User: My target is the sulfur carrier subunit of molybdopterin synthase from Alteromonadaceae. Where does this antibody Fv sit on it?

Target: MIKVLFFAQLRETLGTEQCEVELDSCTINELKQQLIQSQPEWQQALTQANLLVAVNQAMANGQTVVKAGDEVALFPPVTGG

Starting Fv: VH: QVQLKESGPGLVAPSQSLSITCTVSGFSLTSYPVNWVRQPPGKGLEWLGMIQYDGTTHYNSALKSRLSISKDNSKSQVFLKMNSLHTDDTARYYCARDYFRRLDYWGQGTTLTVSS VL: DIQMTQSPASLSASVGETVTITCRASGNYQELFAWYQQKQGKSPQLLVYYIDELADGVPSRFSGSGSGTQYSLKINSLQPEDFGSYYCQHTYENIWTFGGGTKLEIK

Predicted complex (target, then binder):
Amino acid sequence: MIKVLFFAQLRETLGTEQCEVELDSCTINELKQQLIQSQPEWQQALTQANLLVAVNQAMANGQTVVKAGDEVALFPPVTGG
Amino acid sequence: QVQLKESGPGLVAPSQSLSITCTVSGFSLTSYPVNWVRQPPGKGLEWLGMIQYDGTTHYNSALKSRLSISKDNSKSQVFLKMNSLHTDDTARYYCARDYFRRLDYWGQGTTLTVSS
Amino acid sequence: DIQMTQSPASLSASVGETVTITCRASGNYQELFAWYQQKQGKSPQLLVYYIDELADGVPSRFSGSGSGTQYSLKINSLQPEDFGSYYCQHTYENIWTFGGGTKLEIK
Repeated sequence: MIKVLFFAQLRETLGTEQCEVELDSCTINELKQQLIQSQPEWQQALTQANLLVAVNQAMANGQTVVKAGDEVALFPPVTGG
Repeated sequence: QVQLKESGPGLVAPSQSLSITCTVSGFSLTSYPVNWVRQPPGKGLEWLGMIQYDGTTHYNSALKSRLSISKDNSKSQVFLKMNSLHTDDTARYYCARDYFRRLDYWGQGTTLTVSS
Repeated sequence: DIQMTQSPASLSASVGETVTITCRASGNYQELFAWYQQKQGKSPQLLVYYIDELADGVPSRFSGSGSGTQYSLKINSLQPEDFGSYYCQHTYENIWTFGGGTKLEIK
């Protein structure tokens, strides 16, 4: 299981604080697509430009590989920046 | 190795029903969705529908009333059924694996001819 | 449903030329765009996904780009093996849509 945490305005936009995904391994970009496949209404929020991501509390990007047992945090883009 | 192979009746009369089977190997149908795409002779690709890993289906709205997609996970088979065939349903029918929302592997396709 | 307009419908070019194929969606969505190549008598093959990522084994002379409603496939320095048909493909939620196709022929 990969644990996904949503922070700041993403929690309100998505209507939840977290979810779990049953995958062995994928990139962050692939993980976003898996989430959208399960929750199609999340597509706009999860594909917005400059969405911030951390893996196990370290800053990451869309190409970062995650595995079962990892924790992924998603943050909305920095305002003004 | 990921492979998909379509098999179907080849020739069917108008007003009859089509049944095509996609047999997959190298991945589990519980892990990845499968899409169906057709191509009439000399024409472009037309998406028909898909079945997700949990069995949820989505269809091309123009064809939805005539389509049914199902699967048997234990046999690694996906089924396409289309009712009330017309001659313009003549096409090559493909199944393809949906790998994180991209069609990375396609079968060779099977030709359906609808003719009396 | 999202409408897709792919242009041109056909294109003649010589080996060594650079060509661009475009695809427009009817709405402005942050979308998954992909490009598929289909050689005569063969199944389609994925070339580009997630707008600009090359599928495995695809030469770097292929590139995808775009945002909003407009997307492009660029082929630099055409090779003989590049002639065939090209299709853009868009996914919105769980609905898949193909462009009408571009037939790329040798001049």

Expert: On a mostly helical, glutamine-rich surface, roughly Asn29 to Gln48, numbering each chain sequentially rather than by an antibody scheme. Every structure and binding outcome here is computed, not measured.

User: What about heavy Arg102Tyr with light Gln30Asn and Glu53Ser?

Expert: Heavy Arg102 forms a salt bridge with target Glu30. Light Gln30 hydrogen-bonds to target Thr47 and the Gln48 backbone, and light Glu53 to target Asn29 and Gln63. The mutant ranks far worse, with no reliable pose. Three polar anchors change together, so none can be singled out.

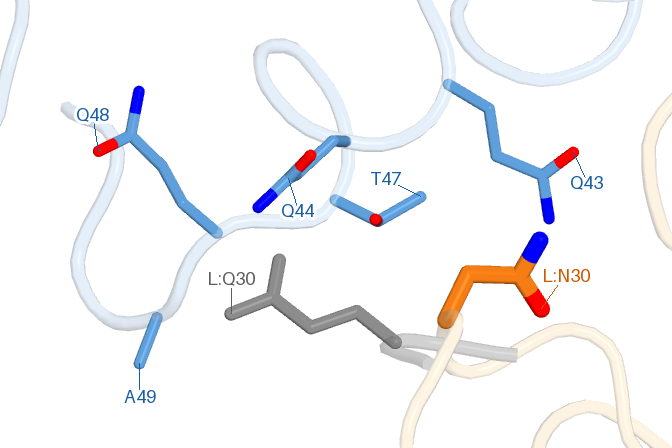
Light Gln30Asn overlaid on the earlier pose near target Thr47 and Gln48, with the old side chain gray, the new one orange and target residues blue. In every panel, a dashed line is a polar contact in that particular model; the description keeps to bonds found in a majority of the models.

User: And light Glu53Trp alone?

Expert: This replaces the partner of target Asn29 and Gln63. Computed binding goes down sharply, and no dependable placement emerges. A bulky indole probably cannot stand in for a carboxylate accepting hydrogen bonds from two amides.

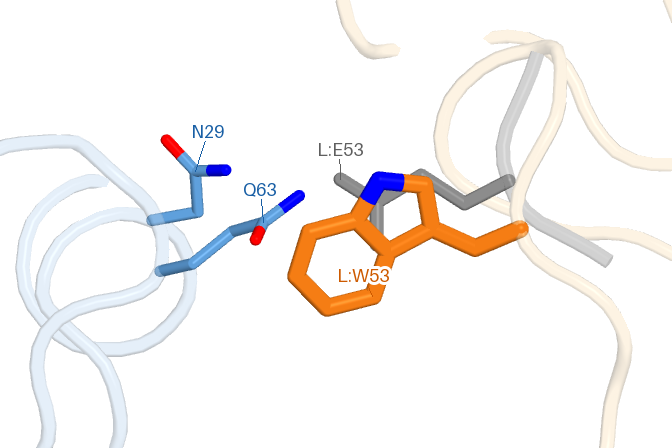
Light Glu53Trp beside target Asn29 and Gln63.

User: Light Gln30Asn by itself?

Expert: The side chain reaching target Thr47 and Gln48 loses one carbon. That is computed to be strongly unfavorable, leaving the pose uncertain. With its present neighbors, the shorter amide may not reach those partners.

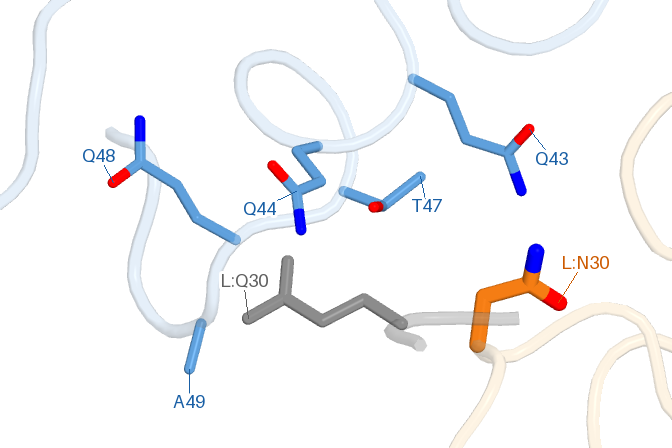
Light Gln30Asn near target Thr47 and Gln48.

User: What if light Gln30Asn comes with light Leu32Ile and Tyr92Leu?

Expert: Besides Gln30's bonds, this involves Leu32, resting on target Gln33, and Tyr92, grazing target Gln43. The mutant ranks far better and becomes the best design so far. Light Asn30 now makes backbone-mediated hydrogen bonds with target Gln43 and Gln44, light Ile32 packs against target Gln33 and Thr47, and heavy Arg101 gains target Ile36. Since Asn30 alone is unfavorable, one or both companions probably help the loop settle differently.

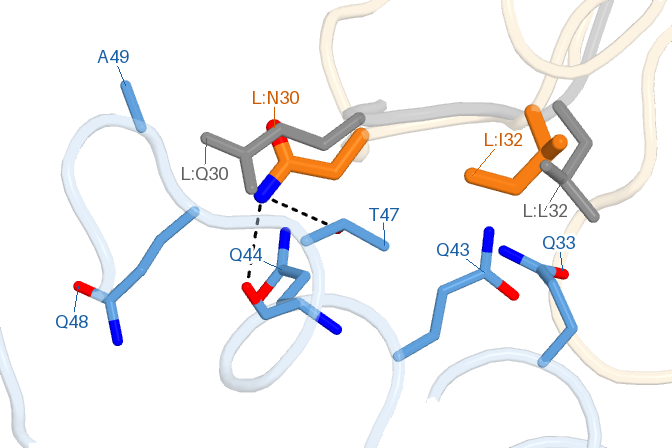
Light Gln30Asn and Leu32Ile with target Gln33, Gln43, Gln44 and Thr47.

User: From there, light Tyr50Ser and Glu53Gly?

Expert: Tyr50 lies across target Asn29, Glu30 and Gln33, while Glu53 bonds to target Asn29 and Gln63. The mutant is predicted to bind far more weakly, without a trustworthy pose. Such small replacements presumably give up both the packing and the hydrogen bonds.

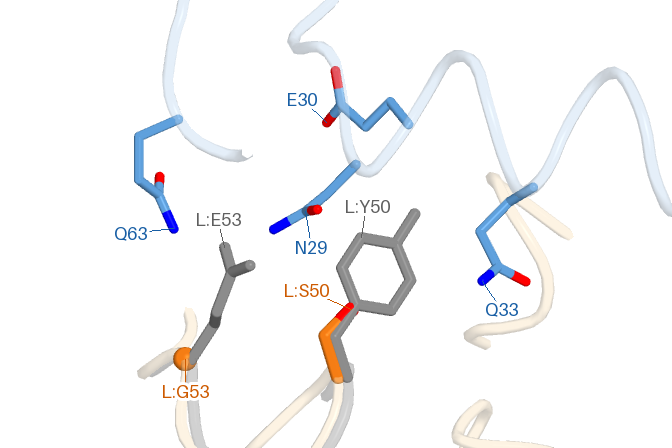
Light Tyr50Ser and Glu53Gly overlaid on the earlier pose beside target Asn29, Glu30, Gln33 and Gln63.

User: How about heavy Asp98Gln?

Expert: Asp98, bonded to target Gln37 at the start, only brushes it in the best design so far. Computed binding goes down steeply, and the placement is unresolved. So slight a contact doesn't explain this; the aspartate may help shape its loop.

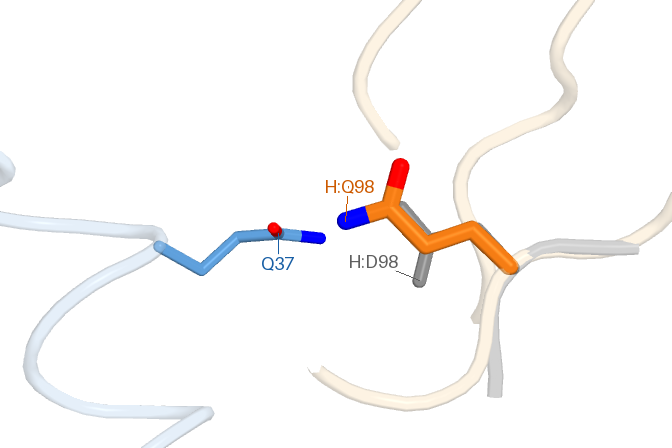
Heavy Asp98Gln overlaid on the earlier pose near target Gln37.

User: Light Glu31Leu?

Expert: Glu31 now hardly contacts target Gln43. The mutant ranks better and is carried forward. Leu31 is just as peripheral, but light Tyr29 gains packing on target Gln44, and light Asn30 gains a backbone bond to Gln44 and packing on Thr47. Heavy Arg101 loses its bond to target Gln43, and light Ile32 leaves Thr47. The benefit looks indirect, perhaps a resettled loop.

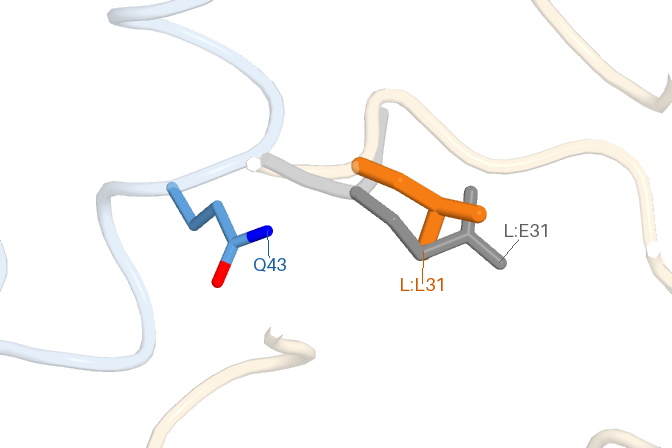
Light Glu31Leu beside target Gln43.

User: What do heavy Met50Phe and Arg101Gln do?

Expert: Met50 has no consistent contact; Arg101 bonds to target Gln33 and Gln37 and packs against both and Ile36. Computed binding goes up, making this the best design so far. Phe50 packs on Gln37, while Gln101 bonds to Gln33's side chain and backbone. Light Asn94 also engages Gln37, although bonds from heavy Tyr53 to target Ser38 and light Asn30 to the Gln44 backbone disappear. A ring and a neutral amide plausibly suit these glutamines, but their contributions can't be separated.

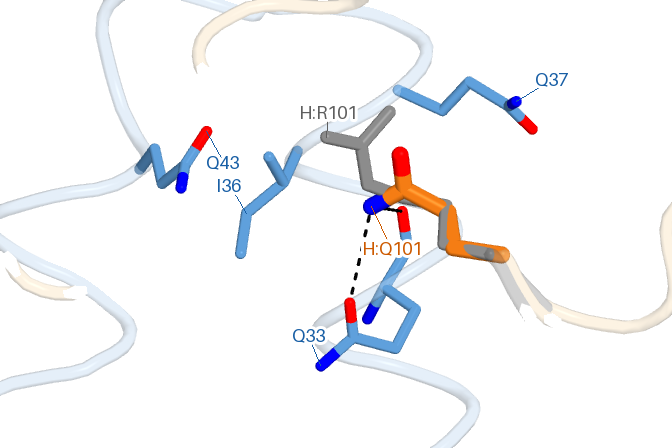
Heavy Arg101Gln with target Gln33, Ile36, Gln37 and Gln43.

User: Heavy Tyr53Phe with light Leu92Arg?

Expert: Heavy Tyr53 skims target Gln34 and Ser38, and light Leu92 skims target Gln43 and Gln44. The mutant ranks about the same and isn't kept. Phe53 grazes only Gln34 and Arg92 only Gln43, suggesting tolerant edge positions.

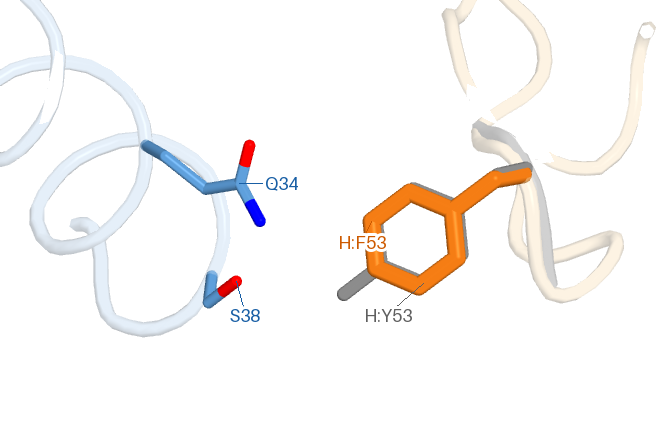
Heavy Tyr53Phe near target Gln34 and Ser38.

User: Heavy Arg102Lys with light Ile32Ala and Asn94Ser?

Expert: Arg102 pairs with target Glu30, and Ile32 packs against target Gln33, Ile36 and Gln43. Asn94 bonds to the target's Gln37 backbone and touches Pro40. The combination is computed to be highly unfavorable, with no convincing pose. Lysine preserves the charge, but all three side chains shrink, possibly loosening several contacts at once.

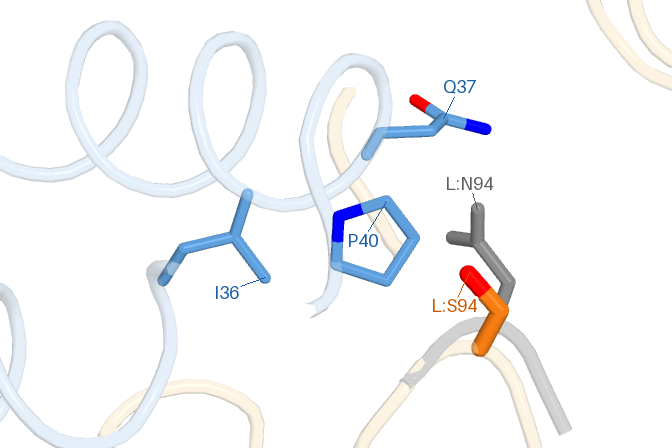
Light Asn94Ser near target Ile36, Gln37 and Pro40.

User: Light Leu31Trp?

Expert: Leu31 has only a glancing contact with target Gln43. Computed binding is essentially unchanged, so leucine stays. Tryptophan makes the same marginal contact, so its extra bulk apparently finds nothing to fill.

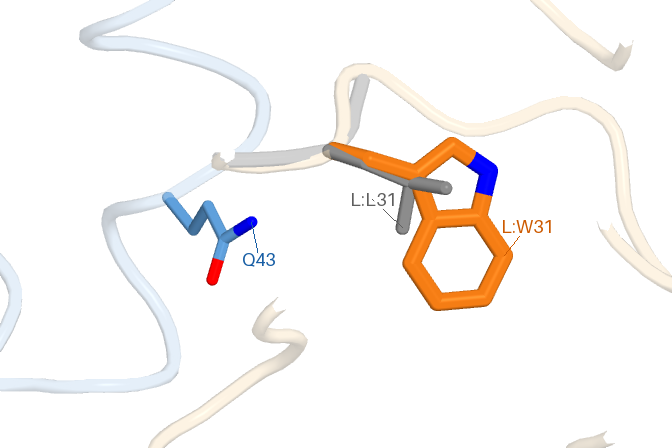
Light Leu31Trp beside target Gln43.

User: Light Asn30Gln with Glu93Gly?

Expert: Asn30 bonds to target Thr47 and, through its backbone, to Gln43 and Gln44. Glu93 packs on target Pro40, with its backbone bonded to Gln43. The mutant is predicted to bind more weakly. The bonds to Gln43 and Gln44 survive, but Gln30 trades the Thr47 bond for Gln48, Gly93 loses Pro40, and light Tyr29 leaves Gln44. Lost packing or glycine's flexibility could be responsible.

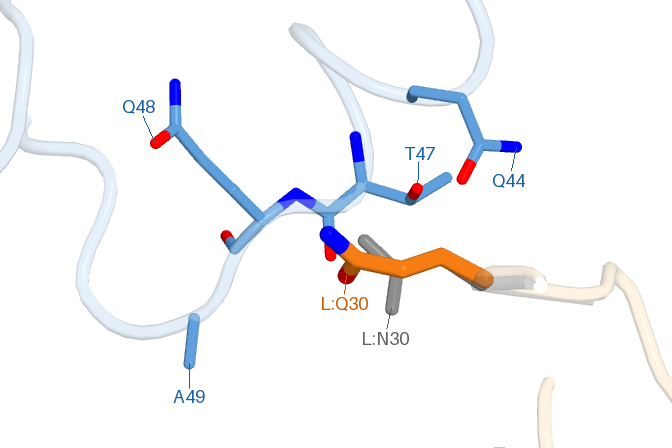
Light Asn30Gln with target Gln44, Thr47 and Gln48.

User: Heavy Phe100Arg with light Tyr50Asn?

Expert: Phe100 covers target Leu23, Cys26, Glu30 and Gln34; light Tyr50 covers target Asn29, Glu30 and Gln33. This mutant ranks far worse and has no well-defined pose. Both broad rings vanish, and arginine probably suits the hydrophobic Leu23 and Cys26 poorly.

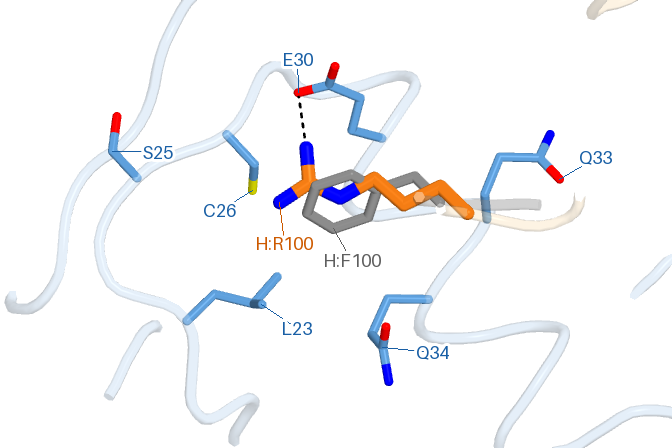
Heavy Phe100Arg near target Leu23, Cys26, Glu30 and Gln34.

User: Heavy Pro33Asn with light Ile32Leu and Glu93Tyr?

Expert: Pro33 just reaches target Gln37, Ile32 contacts target Gln33, Ile36 and Gln43, and Glu93 meets target Pro40 and Gln43. Computed binding goes down a long way. Asn33 bonds to Gln37 and Tyr93 extends to Gln44, but Leu32 retains only Gln33, and heavy Phe50 loses Gln37. The lost packing may outweigh the additions.

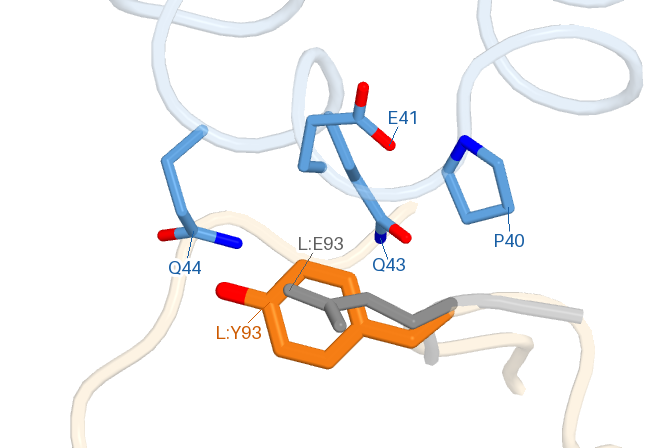
Light Glu93Tyr with target Pro40, Gln43 and Gln44.

User: Heavy Pro33His and Gln101His?

Expert: Pro33 borders target Gln37, while Gln101 bonds to target Gln33 and packs on both. The mutant is predicted to bind much more weakly. The antibody shifts, His33 meeting target Asn56 and Gln57, and His101 meeting target Ala58 and Met59. Heavy Phe50, heavy Phe100 and light Tyr50 all lose contacts. Perhaps the imidazoles don't fit the original site.

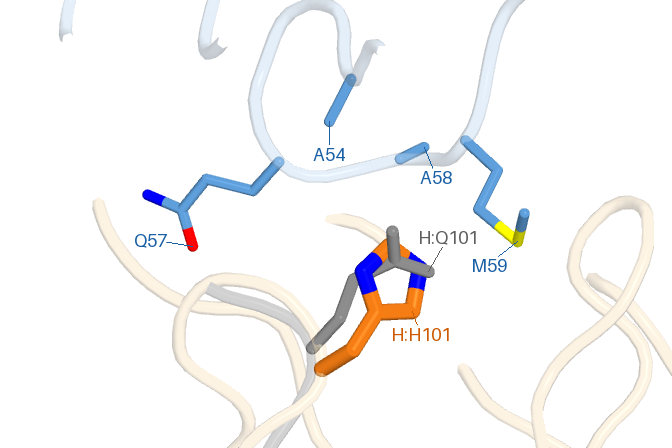
Heavy Gln101His near target Gln57, Ala58 and Met59, with the earlier binder overlaid on the mutant's pose.

User: Heavy Pro33Lys and Tyr99Gly?

Expert: Pro33 lightly contacts target Gln37, and Tyr99 target Glu30. The pair is computed to be very unfavorable. Lys33 bonds to target Gln34 and Gln37, Gly99 makes no lasting contact, and heavy Phe50 loses Gln37. That loss accompanies every Pro33 replacement, hinting that proline leaves room for the ring, though it is never changed alone.

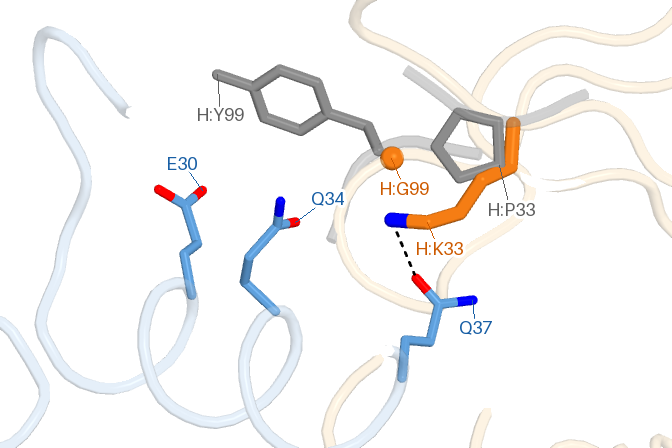
Heavy Pro33Lys and Tyr99Gly with target Glu30, Gln34 and Gln37.

User: Light Tyr50Met with Leu92Asn?

Expert: Tyr50 spans target Asn29, Glu30 and Gln33, while Leu92 grazes target Gln43 and Gln44. The mutant ranks worse. Both replacements keep those partners, but light Glu53 loses its bond to Asn29 and heavy Gln101 its packing on Gln33. A rigid ring may support these neighbors better than flexible methionine.

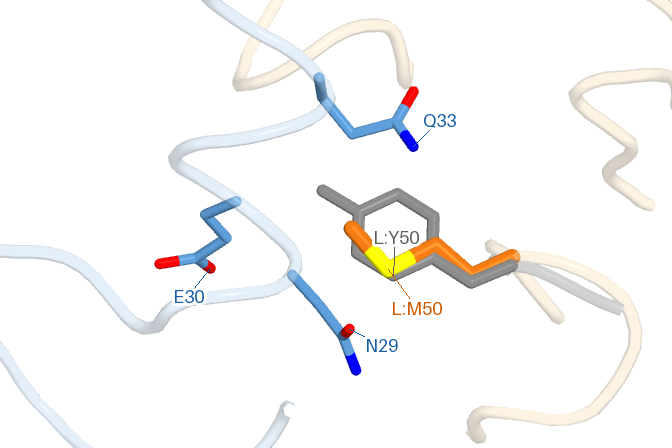
Light Tyr50Met beside target Asn29, Glu30 and Gln33.

User: Which design is best overall, and what does this target want?

Expert: The one carrying heavy Met50Phe and Arg101Gln with light Gln30Asn, Glu31Leu, Leu32Ile and Tyr92Leu. It ranks far better than the start, with a confidently predicted interface.

Final Fv: VH: QVQLKESGPGLVAPSQSLSITCTVSGFSLTSYPVNWVRQPPGKGLEWLGFIQYDGTTHYNSALKSRLSISKDNSKSQVFLKMNSLHTDDTARYYCARDYFQRLDYWGQGTTLTVSS VL: DIQMTQSPASLSASVGETVTITCRASGNYNLIFAWYQQKQGKSPQLLVYYIDELADGVPSRFSGSGSGTQYSLKINSLQPEDFGSYYCQHTLENIWTFGGGTKLEIK

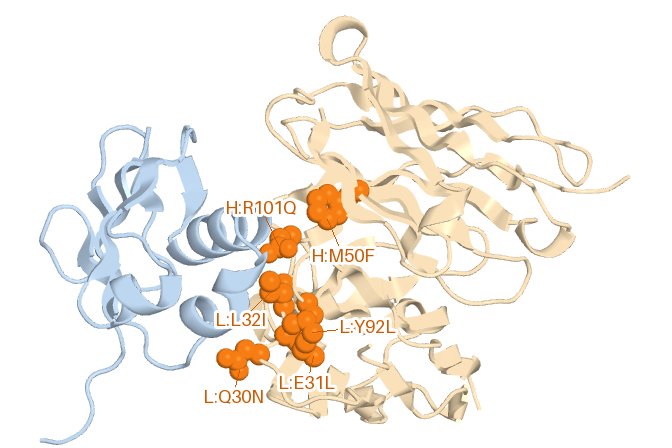
The final complex, with the target pale blue, the binder pale orange and substituted side chains as orange spheres.

The predictions favor aromatic rings along the target's helical surface: heavy Phe100 at Leu23 and Cys26, heavy Phe50 at Gln37, and light Tyr50 across Asn29, Glu30 and Gln33. They favor matched polar partners too: heavy Arg102 for target Glu30, light Glu53 for Asn29 and Gln63, heavy Gln101 for Gln33, and heavy Asp98 and light Asn94 for Gln37. Around target Gln43, Gln44 and Thr47, they favor light-chain backbone bonds and light Asn30, provided it comes with neighbors like branched, hydrophobic Ile32.

Light 31 and 92 and heavy 53 appear more tolerant. The predictions argue against shrinking the main contact residues, putting bulk at light 53, lengthening heavy Asp98 or replacing heavy Pro33, although much of that evidence comes from combined substitutions.